An arginine on a helix, set among glutamates and aspartates, is the most distinctive residue of this site on a TetR C-terminal domain-containing protein from Hyphomicrobiales. The binder is a nanobody, numbered sequentially along its chain. All structures and binding effects here are computed, not measured.

Target: MSEKALLLEARLATLEYMLQRLYMITYASNKTPEETIRAAHSAILEKRRTERWPTKDPAQAALASGAFEDSFAEFLSGLELMLEDQGLLKK

Starting nanobody: QVQLVESGGGLVQAGGSLRLSCAASGFTSRRYKTAWYRQAPGKEREWVAAIYRTTGYTRYADSVKGRFTISRDNAKNTVYLQMNSLKPEDTAVYYCNVIAYRRLLYTEEYWGQGTQVTVSA

The two are predicted to dock like this:
């Protein structure tokens, strides 16, 4: 991994972490029930299965859609671990 | 220290079924994704399916959708690949792959040694 790519990855990881904390604080403040949290996250992920990327290059569309699915799944995986640690989701 | 052990491969006739297992040990992270890859002789390794530990979200390659099912047992740190309606084209060495998210800045990637699946016509 190049130095520039490493620095970008560090910034993205920071933003991801801070956003996950914001979601956790929001769920906690709203006393959102566990089943509501899980349903929302499942709906987000299921919607990605059928969503098409609005690209001008059809050859890139499938690649971008897969990367987008993975990015959402990775974000929500980290968030759900944070929620488990806070007692907002059962392990 | 981290070990991935695949099992469940073998010889089966077309239309048959096999269930592969990937047993994992030595992980310190609870944030990880497990995937199956396969490599047929003379071909590049290709992704088959993946499952996320926490969300349970699954993804499949188009070539196996509807025939293969990936699942997990988090208590046993084991991931399964149920392969139904097998075709000769599914013949390959199947590898378990884990990407573990240790910290915000980096991931660790692990591979098993592989298990042979042979589908006869």
């Amino acid at each position: 991994m190049s130095e520039k790519a490493l620095l970008l990855e560090a910034r993205l990881a920071t933003l991801e972490y801070m956003l996950q904390r914001l979601y956790m604080i929001t769920y906690a403040s709203n006393k959102t029930p566990e089943e509501t949290i899980r349903a929302a996250h499942s709906a987000i992920l299921e919607k990605r299965r059928t969503e098409r990327w609005p690209t001008k290059d059809p050859a890139q569309a499938a690649l971008a859609s897969g990367a987008f699915e993975d990015s959402f799944a990775e974000f929500l995986s980290g968030l759900e671990l944070m929620l488990e640690d806070q007692g907002l989701l059962k392990k | 220290q981290v070990q991935l052990v695949e099992s469940g491969g073998g010889l089966v006739q077309a239309g048959g079924s096999l269930r592969l297992s990937c047993a994992a040990s030595g992980f310190t992270s609870r944030r990880y994704k497990t995937a199956w890859y396969r490599q047929a002789p003379g071909k590049e390794r290709e992704w088959v399916a993946a499952i996320y530990r926490t969300t349970g979200y699954t993804r499949y390659a188009d070539s196996v959708k509807g025939r293969f099912t990936i699942s997990r047992d988090n208590a046993k740190n084991t991931v399964y690949l149920q392969m139904n309606s097998l075709k000769p084209e599914d013949t390959a060495v199947y590898y378990c792959n884990v990407i573990a998210y240790r910290r915000l800045l980096y991931t660790e990637e692990y591979w098993g040694q592989g298990t042979q699946v042979t589908v006869s016509a």

Substitutions are always in the binder, and each variant is compared with the parent sequence, the best design up to that point.

The p.Leu105Phe variant changes a CDR3 leucine that rests against target Ala10. What it does, basically, is leave predicted binding as it was. The ring also reaches target Ala13, apparently to little benefit.

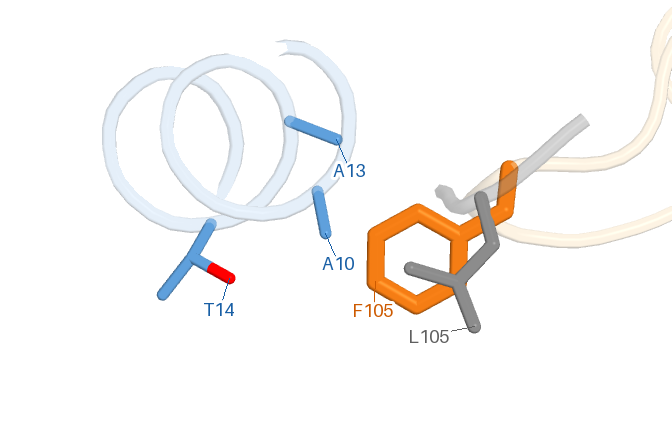
Close-up of p.Leu105Phe with target Ala10, Ala13 and Thr14 (old side chain gray, new orange, target blue). In every panel, a dashed line is a polar contact in that particular model; the description keeps to bonds found in a majority of the models.

Tyr57 in CDR2 lies against target Leu45 and Arg49 and hydrogen-bonds to the Leu45 backbone and Glu69. The p.Tyr57Leu+p.Leu105Met variant replaces it along with the leucine at target Ala10. The pair is worth a look because it impairs predicted binding. No reliable pose emerges, and the two effects cannot be separated.

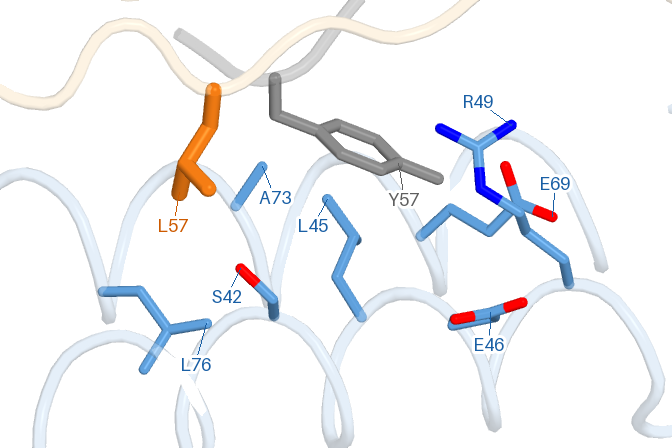
p.Tyr57Leu near target Leu45, Arg49 and Glu69.

In p.Tyr57Val, only that tyrosine changes. Taken alone, it is predicted to bind less tightly than the parent sequence. Its placement is uncertain, but valine is probably too short to span target Leu45 and Glu69.

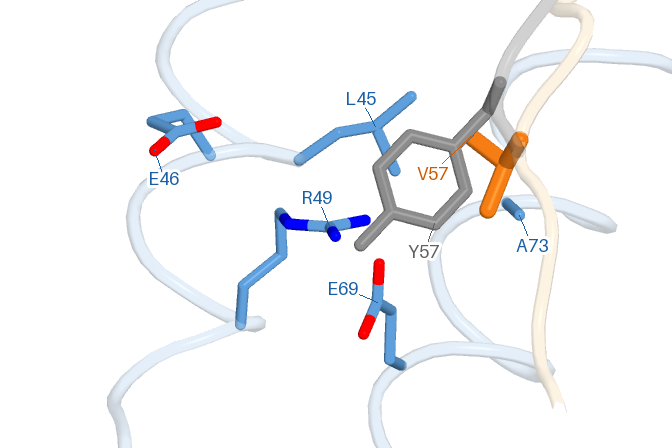
p.Tyr57Val near target Leu45, Arg49 and Glu69.

The p.Tyr57Met variant puts a longer, flexible chain there. Set against the parent sequence, its computed binding is inferior. Again there is no dependable pose; hydrophobic length seems a poor substitute for a ring and hydroxyl.

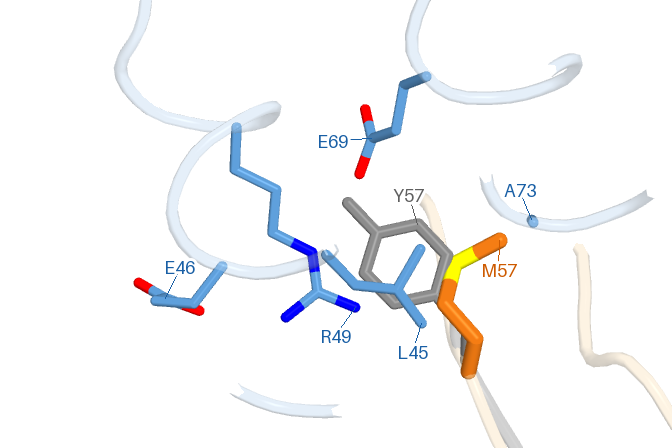
p.Tyr57Met near target Leu45, Arg49 and Glu69.

In p.Tyr57Thr+p.Arg59Ser, the tyrosine goes together with a CDR2 arginine that touches target Gly66 and salt-bridges to Glu69 and Asp70. With both substitutions in place, the binder is expected to bind worse. No pose can be trusted, and losing the tyrosine could be explanation enough.

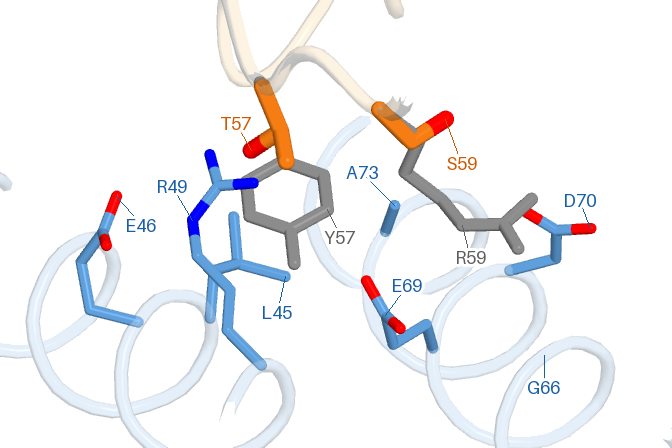
p.Tyr57Thr+p.Arg59Ser on the parent's pose, near target Leu45, Arg49, Glu69 and Asp70.

The p.Tyr52Arg variant replaces a CDR2 tyrosine that hydrogen-bonds to target Asp70 and covers Ala73 and Glu74. What it does is reduce predicted binding. The pose is unresolved; despite the nearby acids, a long cation may fit poorly over the alanine.

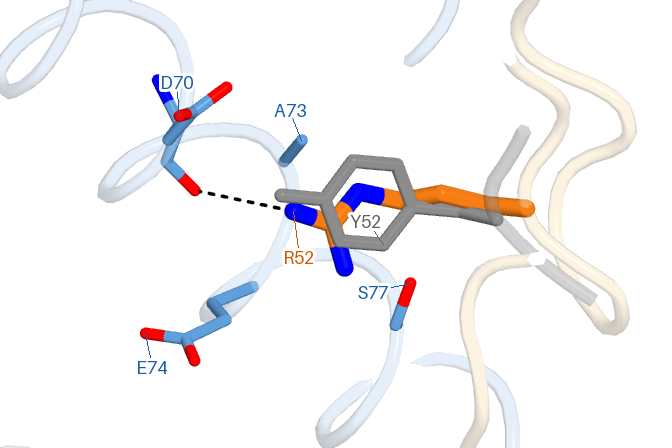
p.Tyr52Arg near target Asp70, Ala73 and Glu74.

In p.Leu104Gly, CDR3 gives up a side chain touching target Ala13 and Tyr17. This is worth noting because predicted binding hardly moves. Glycine makes no lasting contact, and binder Arg59 stops packing against target Asp70. The leucine appears dispensable.

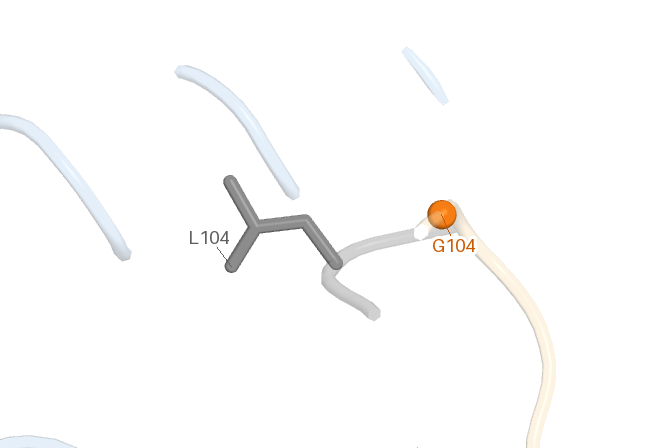
p.Leu104Gly, with the old binder on the new pose and no target residue close enough to draw.

The p.Tyr52Asn+p.Leu105Tyr variant alters the contacts with target Asp70, Ala73 and Glu74 and with Ala10. As modelled, it may well bind as tightly as the parent sequence. Asn52 hydrogen-bonds to target Glu74, and Tyr105 grazes Glu9. Binder Arg31 and Lys33 gain salt bridges to target Glu74 and Asp70 respectively, while binder Arg59 loses its bridge to Glu69. These exchanges may offset the missing ring.

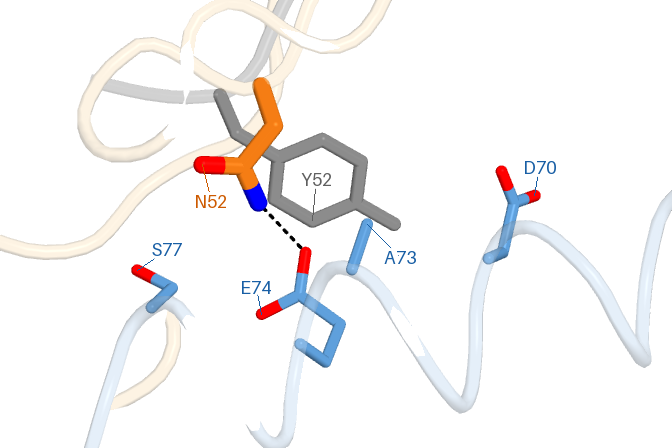
p.Tyr52Asn near target Asp70, Ala73 and Glu74.

In p.Tyr52Lys, an amine replaces the ring beside target Asp70 and Glu74. Compared with the parent sequence, computed binding is weaker. No convincing pose results, and as with arginine, positive charge seems not to suit this position.

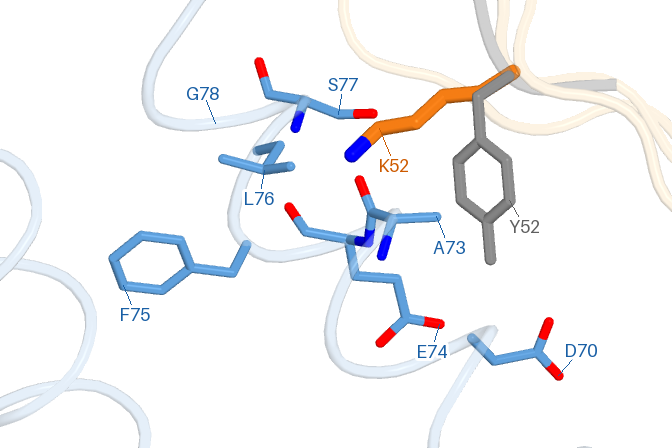
p.Tyr52Lys on the parent's pose, near target Asp70, Ala73 and Glu74.

The p.Tyr101Ser variant shrinks a CDR3 residue that leans on and hydrogen-bonds to target Glu74. With it in place, the binder is predicted to bind better, and this becomes the parent sequence. Serine holds no steady contact. Instead, binder Tyr52 gains a hydrogen bond to target Glu74 and packing against Ser77, and binder Arg53 bridges to target Glu84, while binder Arg31 lets go of target Glu16, Glu74 and Gly78. Removing the ring may let CDR2 settle better.

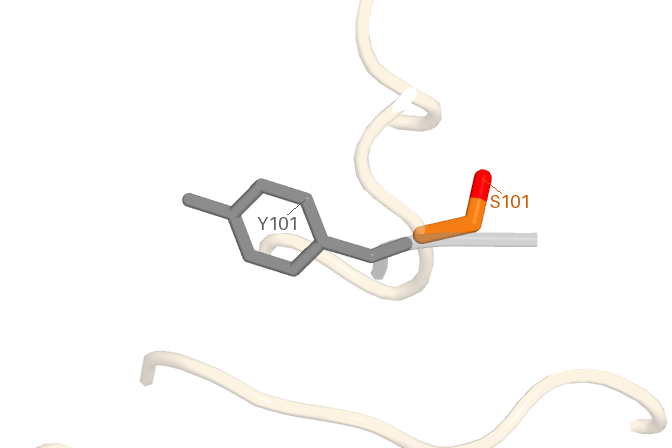
p.Tyr101Ser, with the old binder on the new pose and no target residue close enough to draw.

In p.Tyr52Gly, the side chain now covering target Ala73, Glu74 and Ser77 is removed. The effect is a large drop in predicted binding. No reliable pose remains, presumably because glycine offers neither packing nor a side-chain hydrogen bond.

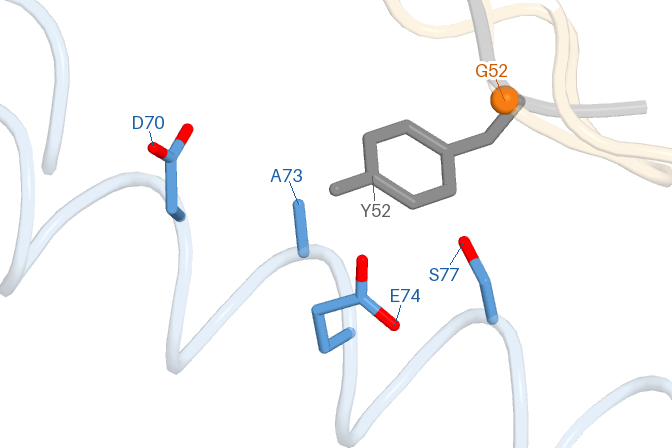
p.Tyr52Gly on the parent's pose, near target Ala73, Glu74 and Ser77.

The p.Tyr52Ser+p.Arg102Tyr variant replaces the same tyrosine and a CDR3 arginine salt-bridged to target Glu74. It merits a look because predicted binding is severely impaired. The pose is uncertain. Serine may fall short of the acid that asparagine reaches, though the lost arginine could also contribute.

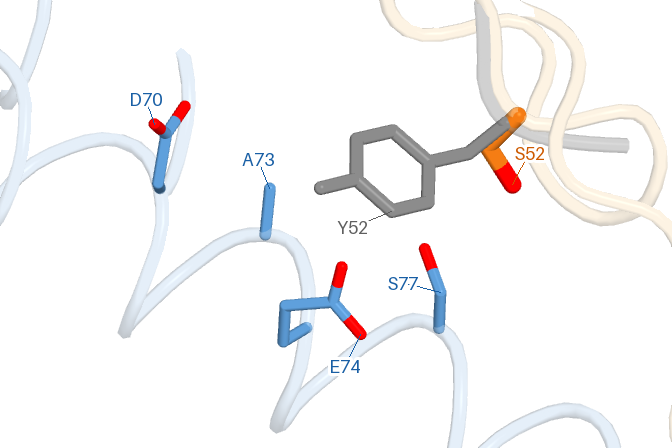
p.Tyr52Ser on the parent's pose, near target Asp70, Ala73 and Glu74.

In p.Tyr57Phe+p.Leu104Phe, Tyr57 loses the hydroxyl that bonds to target Leu45 and Glu69, and the leucine at target Ala13 becomes aromatic. The variant is expected to bind less tightly than the parent sequence. Phe57 still packs against target Leu45, Arg49 and Ala73 but makes neither hydrogen bond, and Phe104 finds no stable partner. The hydroxyl is the likelier loss, although it is not isolated here.

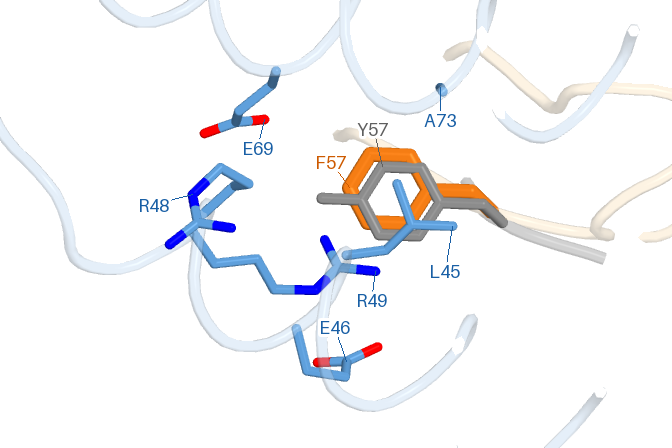
p.Tyr57Phe near target Leu45, Arg49, Glu69 and Ala73.

The p.Arg53Gly variant removes the CDR2 salt bridge to target Glu84. Set against the parent sequence, its computed binding is superior, and it is carried forward. Gly53 only brushes target Ser77. Binder Lys33 gains a bridge to target Asp70, and binder Tyr52 shifts its hydrogen bond from Glu74 to Asp70. A more pliable loop may be worth more than the lost bridge.

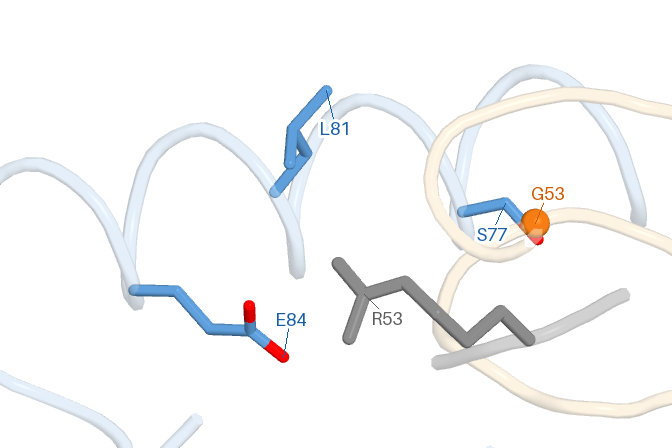
p.Arg53Gly near target Ser77, Leu81 and Glu84.

The p.Lys33Tyr variant replaces the CDR1 lysine bridging target Asp70 and Glu74. With tyrosine there, predicted binding is far worse. No credible pose is found; a bulky neutral ring probably cannot satisfy the paired carboxylates.

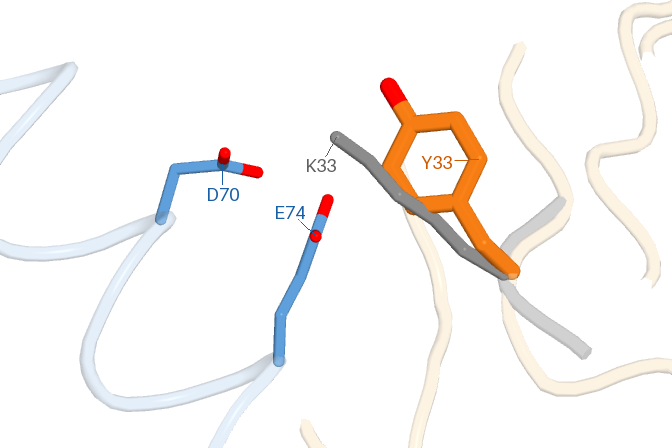
p.Lys33Tyr on the parent's pose, near target Asp70 and Glu74.

The p.Thr54Gly+p.Thr58Gly variant trims two CDR2 threonines. Thr54 bonds to the backbone of target Ser77 and touches Leu81 and Glu84, while Thr58 bonds through its own backbone to target Arg49. Together the substitutions boost predicted binding, giving a new parent sequence. Gly54 and Gly58 make backbone hydrogen bonds to target Ser77 and Arg49 respectively, while binder Arg59 and Arg102 lose their bridges to target Glu69 and Glu74. The contacts do not explain the gain, and neither glycine can be credited alone.

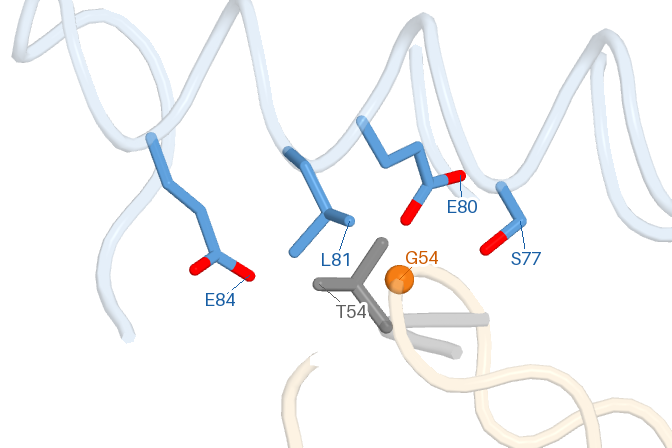
p.Thr54Gly near target Ser77, Leu81 and Glu84.

In p.Gly54Ala+p.Tyr57Arg, the glycine at target Ser77 gains a methyl group, and the tyrosine spanning target Leu45 to Ala73 becomes a cation. The pair is notable because predicted binding falls steeply. No trustworthy pose emerges. Repulsion from target Arg49 is plausible, on top of the lost ring, and alanine's share is unknown.

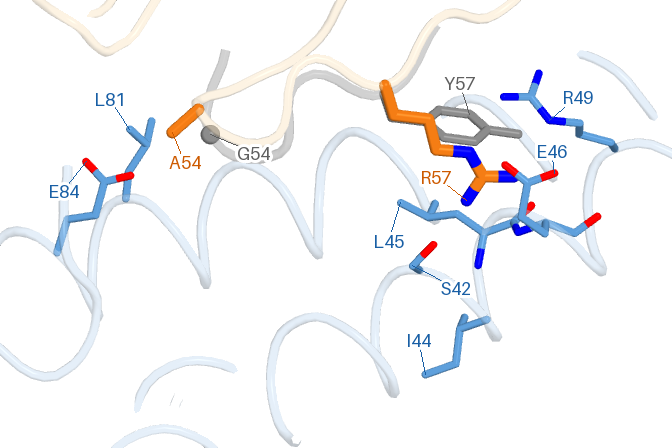
p.Gly54Ala+p.Tyr57Arg on the parent's pose, near target Leu45, Arg49, Leu81 and Glu84.

The best design overall is p.Arg53Gly+p.Thr54Gly+p.Thr58Gly+p.Tyr101Ser. It is predicted to bind far better than the start, with moderate confidence in the modelled interface.

Final nanobody: QVQLVESGGGLVQAGGSLRLSCAASGFTSRRYKTAWYRQAPGKEREWVAAIYGGTGYGRYADSVKGRFTISRDNAKNTVYLQMNSLKPEDTAVYYCNVIASRRLLYTEEYWGQGTQVTVSA

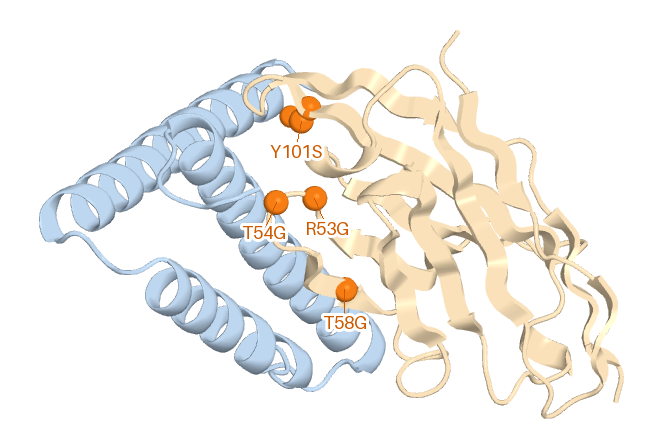
The final complex, target pale blue and binder pale orange, with changed side chains as orange spheres.

The predictions favor an interface carried by binder positions 57, 52 and 33. Position 57 wants tyrosine, with its ring against target Leu45 and Arg49 and its hydroxyl reaching Glu69. Position 52 suits a neutral hydrogen-bonding side chain that reaches target Asp70 or Glu74: tyrosine, or possibly asparagine. Position 33 favors lysine between those two acids. Around this core, the predictions prefer small residues, namely serine at 101, glycine at 53, and glycines at 54 and 58 as a pair, while 104 and 105 appear tolerant. They argue against replacing Tyr57, putting a cation or a very small residue at 52, or putting tyrosine at 33.